# Editing an antibody against a FeoA family protein

The target, a FeoA family protein from Desulfovibrionaceae: MCSLCSHKPLSDFPSGSTVTIERFCDCAGGQCRCRLCALGLTPGTRVIVDSAGPGGCRIRVRGADLVIGQGMAEKVLASPVQN

The starting antibody Fv: VH: QVQLVQSGAEVQKPGASVKVSCKASGYNVTNLVFNWVRQATGQGLEWMGWMNYEEGETGYAQKFQGRVTLTRNTSISTAYMELTSLRSEDTAVYYCATYNLGSKVAGAGFDYWGQGTLVTVSS VL: DIQLTQSPSSLSASVGDSVTITCRASQGISNYLAWYQQRPGKVPEVLIYAASNRASGVPSRFSGSGSGTDFTLTISSLQPEDVATYYCQKNIGSSATFGQGTRLEIK

Co-folded model of the target and the binder:
Amino acid sequence: MCSLCSHKPLSDFPSGSTVTIERFCDCAGGQCRCRLCALGLTPGTRVIVDSAGPGGCRIRVRGADLVIGQGMAEKVLASPVQN
Amino acid sequence: QVQLVQSGAEVQKPGASVKVSCKASGYNVTNLVFNWVRQATGQGLEWMGWMNYEEGETGYAQKFQGRVTLTRNTSISTAYMELTSLRSEDTAVYYCATYNLGSKVAGAGFDYWGQGTLVTVSS
Amino acid sequence: DIQLTQSPSSLSASVGDSVTITCRASQGISNYLAWYQQRPGKVPEVLIYAASNRASGVPSRFSGSGSGTDFTLTISSLQPEDVATYYCQKNIGSSATFGQGTRLEIK
């Protein structure tokens, strides 16, 4: 496994970053994935990380603002959008 | 324009527990993350843990895991820090401090601090 | 746990000087670093968010820079009211850790 290619939790990106949701980590069972899908946080989705820190993040997805708690934010792995 | 008012100074014996309150006013508390930070006399700042007010989720510094419990009472906009099994080295000023998850400009820096609560542990 | 080491531990400088305080993280923390000022007898106050963004009301003589592991707070044109202890803080992930502090005195 290439550590340099590892995706990282949503909360690890700089404020102002645009990222693509890649996968979910440690989501036991399907209930966690269902909640993330209902929030629009599916693989391939672009989000902007407005702010992040202990306790959760504020993100923008599809033009809407969303605050997500720490438990959910840790499970969403993303990669930066390069350009 | 958040104001955080903490409960008064406490004197406790070793082995006892203390519970410090932090009441938020003048602000929508829904998206606040309450952090607790202590400072012994002449020493630096030591982070203890966080609690996100809306969900009641918590995270603790490893040093305090098992001894600290962070809670809140949503009907009175108040956060609490309870520290158990007190020792003399727990003598310090305890601060609550907050940042707002909904704020674009905060970047998780603690915008507002309570006035501090001195907890003295002596036999 | 990620450790933060500030340098120097203390310094003394004259009004009008420029001073630089550094903060080194034991692991990369992107730009999730804040700087705080604690004047004697006062509660801490945030100066800088996200490595380089001044908080509201903070004079422009305070500036922050850095990313990854190495961060700097610069105070240009030092003023008498800048006597304080300065702390860096990482706030990435699920924890927030402070550096040990840098005490600044005006001679």

All structures and binding effects described here were computed rather than measured. HC and LC mark the antibody's heavy and light chains, and numbering runs sequentially along each chain, without an antibody numbering scheme.

The site centered on target strand residues D50 to R58, including the exposed P54 and G55. Around them lay a loop (S11 to S15), further strand residues (D65 and V67) and a helix (Q70 to E74).

At the start, HC V33, W50, N52, Y99 and L101 gathered around target P54 and G55, while LC S30 and Y32 met the loop. Each variant was compared with its parent, the best design up to that point.

## 1. LC Y32R

Introducing LC Y32R gave no real shift in predicted binding, so the parent stayed. In CDR-L1, tyrosine had rested against target F13, P14 and A52 and hydrogen-bonded to the F13 backbone. Arginine gave up the F13 and P14 packing but added bonds to the S11 and A52 backbones, apparently an even trade.

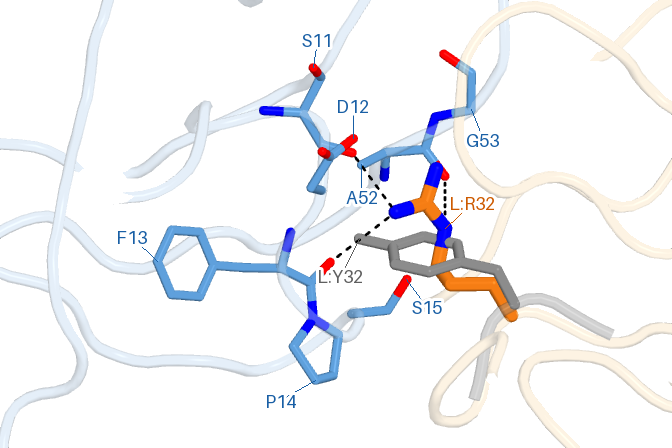
LC Y32R beside target S11, F13, P14 and A52, with the old side chain gray, the new one orange and target residues blue. Here and below, any dashes link polar atoms that lie close in one sampled model; the text follows the consensus of the predictions, so the two can differ.

## 2. HC L101Q

With HC L101Q in place, predicted binding was weaker than the parent's. The CDR-H3 leucine had lain against target G55, G56 and V67. The variant could not be placed reliably, but a polar amide plausibly suited this patch less well than a hydrocarbon side chain.

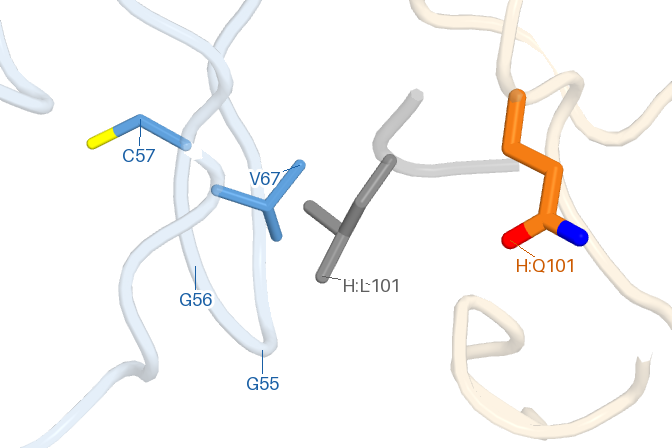
HC L101Q, laid onto the parent's pose, near target G55, G56 and V67.

## 3. LC S30H

LC S30H was predicted to come out ahead of the parent, and it was carried forward. Serine in CDR-L1 had contacted only target P14. Histidine kept that contact and hydrogen-bonded to the D12 backbone, probably because its polar ring reached farther. Elsewhere, LC N31 bonded to the target S15 backbone, HC N31 met target V67, and HC K104 met target R58.

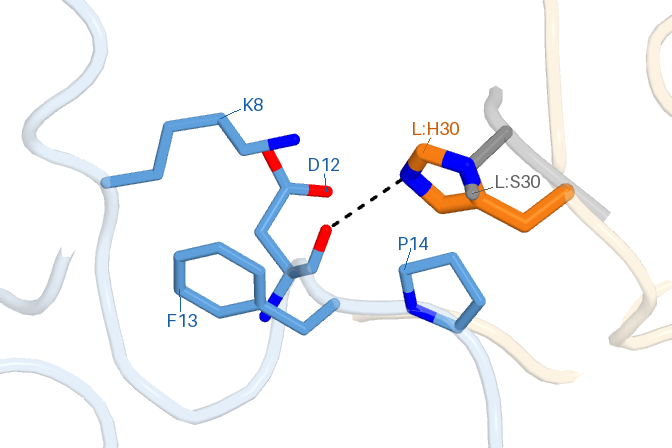
LC S30H beside target D12, F13 and P14.

## 4. LC G93V

The binder with LC G93V underperformed the parent in the prediction. The CDR-L3 glycine had only grazed target G53, P54 and Q70. Valine settled against S11 and Q70, but HC K104 lost its packing against target R58. The local gain may not have covered that cost.

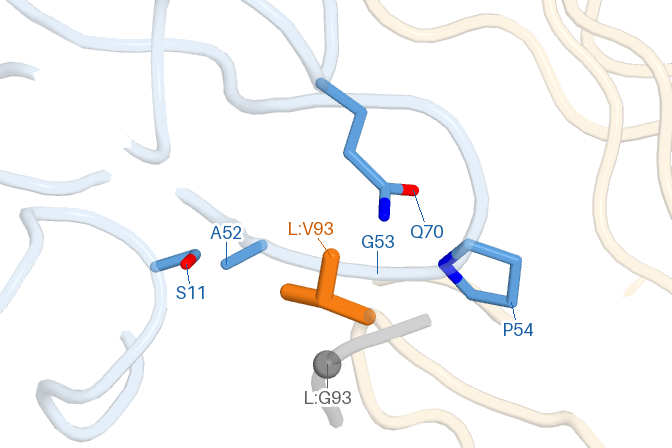
LC G93V among target S11, G53, P54 and Q70.

## 5. HC W50R, L101F, G102P and S103P

Combining HC W50R, L101F, G102P and S103P seemed to hurt predicted binding badly. The CDR-H2 tryptophan had covered target P54, G55 and Q70. In CDR-H3, leucine had met target G56 and V67, glycine had bonded to R58 through its backbone, and serine had brushed R58.

No dependable pose emerged. Consecutive prolines restrict a loop and remove backbone hydrogen-bond donors, but their effect could not be separated from that of the other edits.

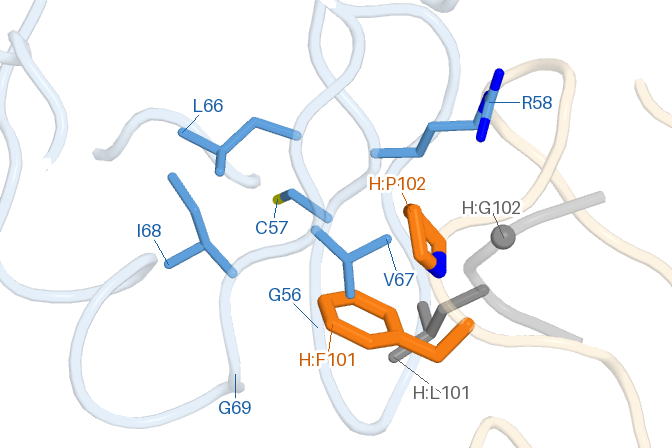
HC L101F and G102P, laid onto the parent's pose, near target G56, R58 and V67.

## 6. HC V33T

Introducing HC V33T left predicted binding about where it was, and the edit was not kept. In CDR-H1, valine's packing against target G55 gave way to a hydrogen bond from the similarly shaped threonine to the P54 backbone. HC Y99 lost its own bond to that backbone, which may have offset this and other gains.

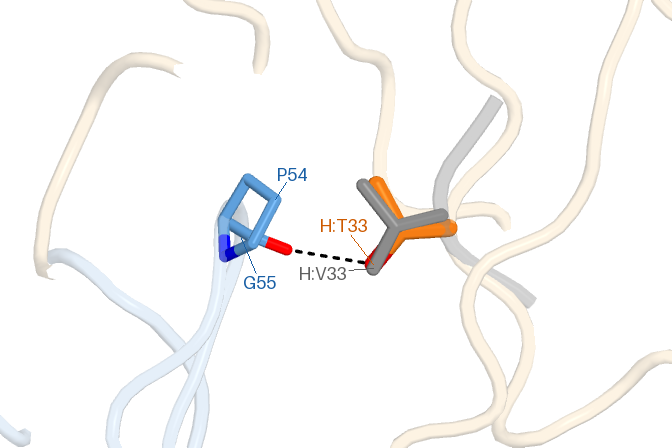
HC V33T beside target P54 and G55.

## 7. HC E57T and A106I, LC Y32H and I92H

With HC E57T, HC A106I, LC Y32H and LC I92H in place, predicted binding was stronger, and this variant became the parent. HC I106 in CDR-H3 reached target S15 and D50, where alanine had made no lasting contact. HC Y99 and L101 also gained hydrogen bonds to the target strand.

The other edits shed contacts. HC T57 lost glutamate's bonds to the target Q70 and G71 backbones, LC H32 kept only the bond to the target F13 backbone, and LC H92 remained peripheral. The new isoleucine packing was a plausible contributor, though this variant could not assign credit.

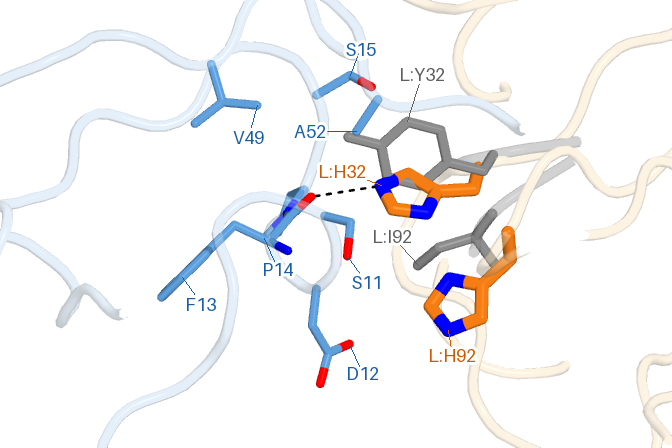
LC Y32H and I92H near target S11 to S15 and A52.

## 8. LC H30G

LC H30G was expected to fall behind the parent. By now, the histidine lay across target D12, F13 and P14 and bonded to both the backbone and side chain of D12. Glycine merely skimmed P14. New contacts elsewhere did not make up the difference, suggesting that the ring helped anchor this loop.

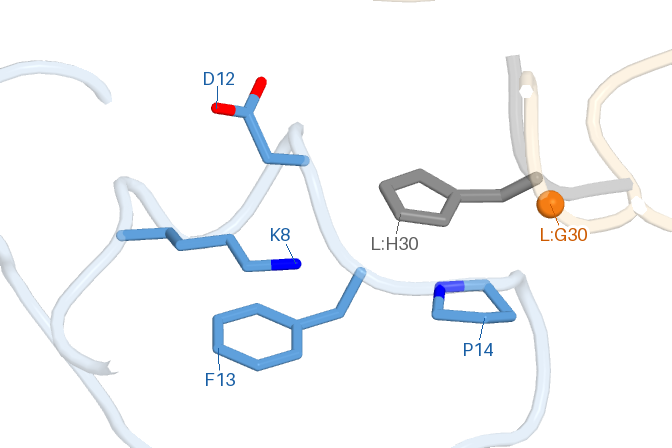
LC H30G beside target D12, F13 and P14.

## 9. LC G93L

The binder with LC G93L roughly matched the parent's predicted binding, so glycine stayed. Leucine leaned on target S11 and D12, replacing faint contacts with G53, P54 and Q70, and the HC K104 backbone bonded to target R58. The contacts did not explain why these additions brought no benefit.

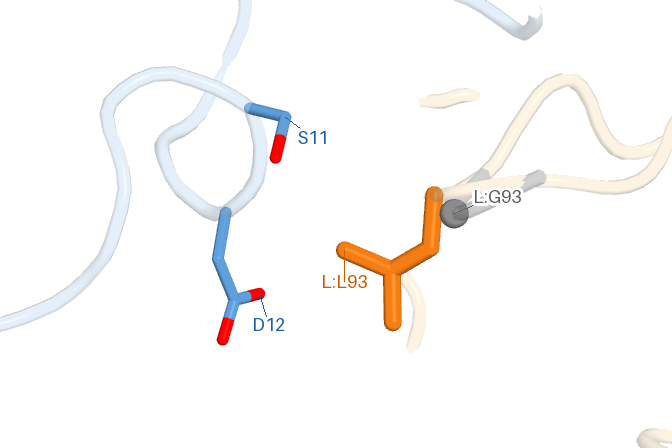
LC G93L beside target S11 and D12.

## 10. HC N52Q and I106A, LC H30S and H32Y

Together, HC N52Q, HC I106A, LC H30S and LC H32Y seemed to do great harm to modelled binding. The longer glutamine in CDR-H2 lost asparagine's bond to the target G55 backbone. Alanine gave up the packing against target S15 and D50, and serine let go of D12. Tyrosine recovered its contacts with F13, P14 and A52, evidently too little to balance the losses.

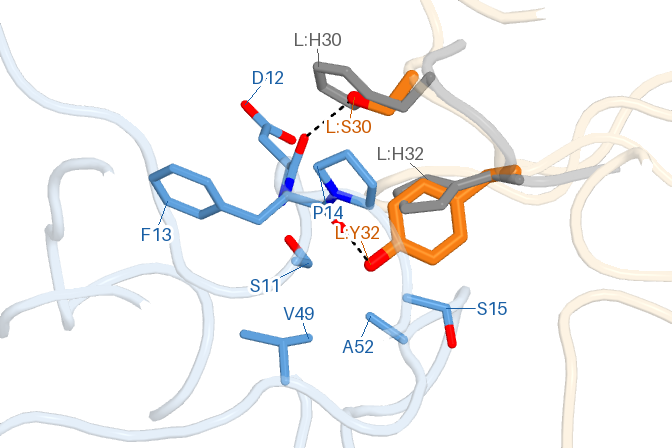
LC H32Y and H30S near target D12, F13, P14 and A52.

## 11. HC W50N

Introducing HC W50N produced no clear change in computed binding, and tryptophan was retained. Its broad contact with target P54, G55 and Q70 was replaced by asparagine's hydrogen bond to the P54 backbone, while the HC G107 backbone bonded to target S51. Polar contacts could apparently stand in for the large ring.

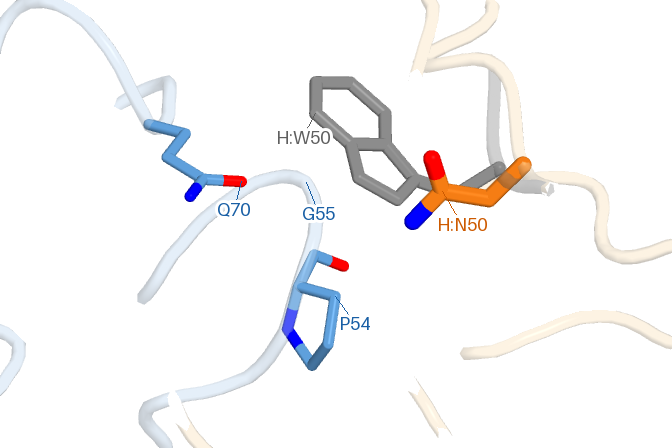
HC W50N beside target P54, G55 and Q70.

## 12. HC I106A

With HC I106A alone, modelled binding was weaker than the parent's. Isoleucine had spanned target S15 and D50, whereas alanine's methyl group scarcely reached them. This isolated one edit from variant 7 and supported the idea that the larger side chain supplied useful packing, even against polar residues.

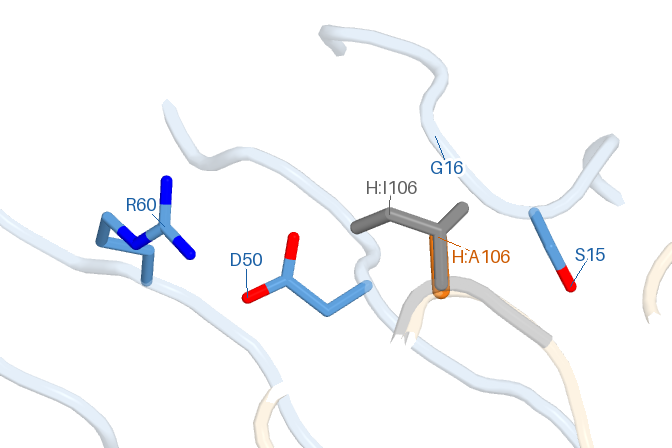
HC I106A near target S15, G16, D50 and R60.

## 13. LC G93V

On the current parent, LC G93V was predicted to come out ahead, and it was kept. Where glycine had made only glancing contacts, valine nestled among target S11, A52, Q70 and E74, and its backbone bonded to that of G55. HC N35 and F110 closed onto target P54, and the HC K104 backbone bonded to target R58.

The same edit had lost in variant 4. The edits from variant 7 had arrived in between, and perhaps let the antibody sit in a way that accommodated valine.

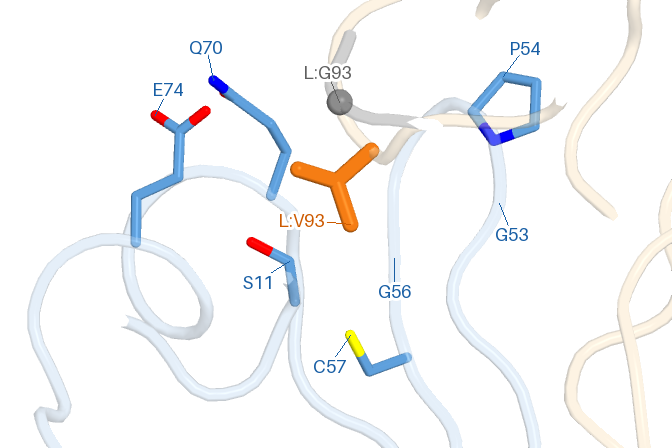
LC G93V, with the parent laid onto the new pose, near target S11, P54, Q70 and E74.

## 14. HC I106A, LC H30G, H32Y and V93A

The binder with HC I106A and LC H30G, H32Y and V93A fell far short of the parent in predicted binding. The alanines kept only faint contacts, and glycine lost histidine's hold on target D12 to P14. Tyrosine added packing against target P14, S15 and A52, but trimming several well-seated side chains probably outweighed it.

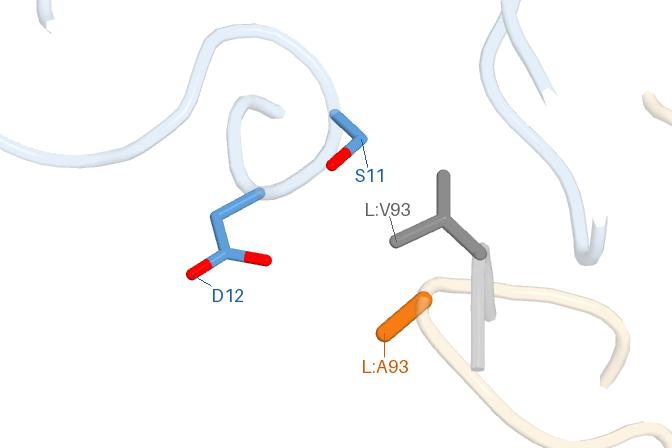
LC V93A, with the parent laid onto the new pose, beside target S11 and D12.

## 15. HC Y99S, I106L and G107I, LC N91D

The combination of HC Y99S, I106L and G107I with LC N91D seemed to hurt computed binding severely. The CDR-H3 tyrosine had packed against target S51, G53 and P54 and bonded to S51 and the G53 and G56 backbones. Serine held none of these.

HC L106 retained target D50 but not S15, HC I107 lost glycine's backbone pairing with target D50, and LC D91 loosened its contact with target P54. Losing tyrosine looked costly, although no edit was isolated.

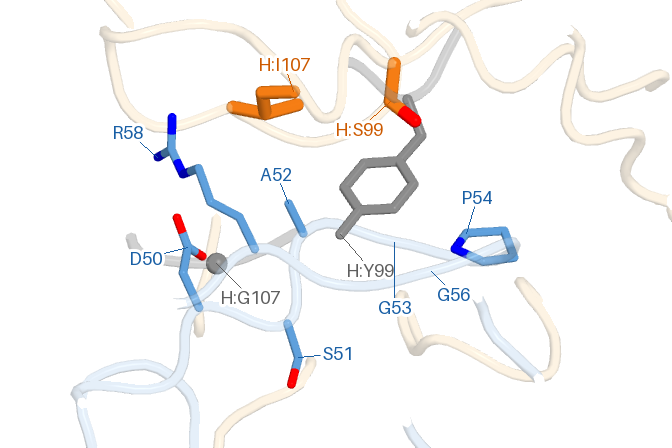
HC Y99S and G107I near target D50 to P54, G56 and R58.

## 16. HC L101Y

Introducing HC L101Y brought a decline in predicted binding. Tyrosine kept leucine's contacts with target G56 and V67, lost C57, and added hydrogen bonds, including to the G55 and G56 backbones. Meanwhile, HC Y99 lost its bond to target G56, and HC K104 its backbone bond to target R58. The bulkier ring may have unsettled its CDR-H3 neighbors.

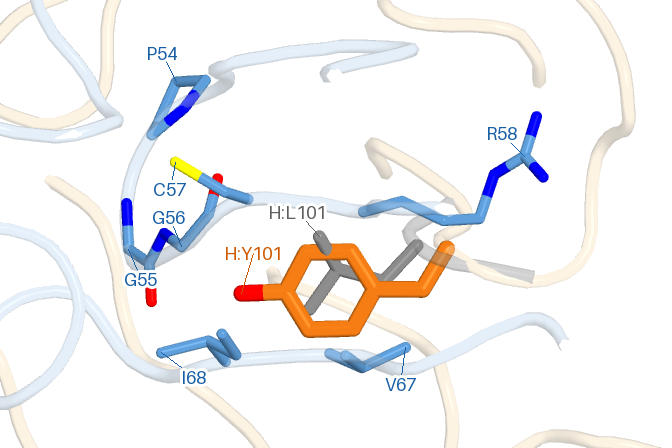
HC L101Y beside target G55 to R58 and V67.

## 17. HC Y99F, L101Y and F110L, LC N91W

A variant with HC Y99F, L101Y and F110L plus LC N91W was expected to finish behind the parent. Lacking tyrosine's hydroxyl, HC F99 lost the hydrogen bonds and only brushed target P54. HC Y101 kept just target V67, and HC L110 left target P54. LC W91 covered target G53 and P54, but that apparently could not replace the lost CDR-H3 contacts.

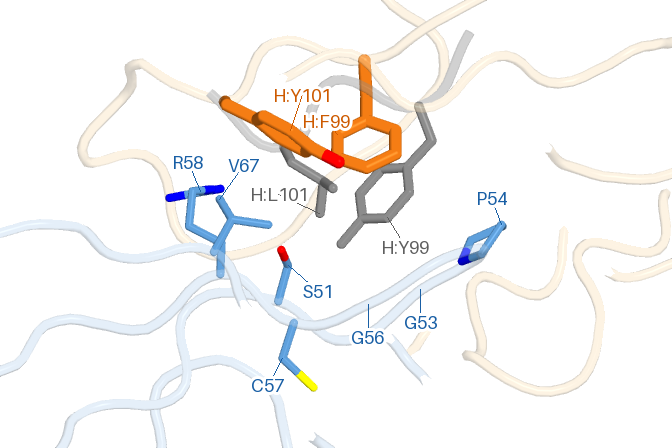
HC L101Y and Y99F near target S51, G53, P54, G56 and V67.

## The final design and what the target wants

The best design overall was variant 13: VH: QVQLVQSGAEVQKPGASVKVSCKASGYNVTNLVFNWVRQATGQGLEWMGWMNYEEGTTGYAQKFQGRVTLTRNTSISTAYMELTSLRSEDTAVYYCATYNLGSKVIGAGFDYWGQGTLVTVSS VL: DIQLTQSPSSLSASVGDSVTITCRASQGIHNHLAWYQQRPGKVPEVLIYAASNRASGVPSRFSGSGSGTDFTLTISSLQPEDVATYYCQKNHVSSATFGQGTRLEIK

It carried HC E57T and A106I with LC S30H, Y32H, I92H and G93V, and was predicted to bind far better than the starting antibody.

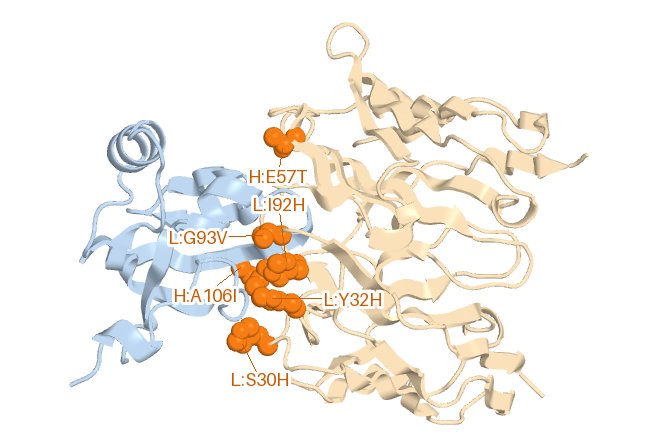
The final complex, with the target pale blue, the binder pale orange and side chains that differ from the start as orange spheres.

The predictions favored a binder that surrounded target P54 and hydrogen-bonded to the exposed backbone nearby. Tyrosine at HC 99 did both, although it was only ever replaced alongside other edits. Leucine suited HC 101 beside target V67, isoleucine at HC 106 bridged target S15 and D50, and the CDR-H3 backbone between them held target R58.

On the light chain, the predictions favored histidine at LC 30 for packing and hydrogen bonding along target D12 to P14. A compact, branched valine was preferred at LC 93, but only once the other retained edits were present. LC 32, HC 33 and HC 50 each tolerated a swap of packing for hydrogen bonds.

The predictions argued against glutamine or tyrosine at HC 101, and against shrinking LC 30 or HC 106. Combinations that put prolines into CDR-H3 or removed HC Y99 also fared poorly. Added contacts were no guarantee of better predicted binding, especially when existing ones slipped away.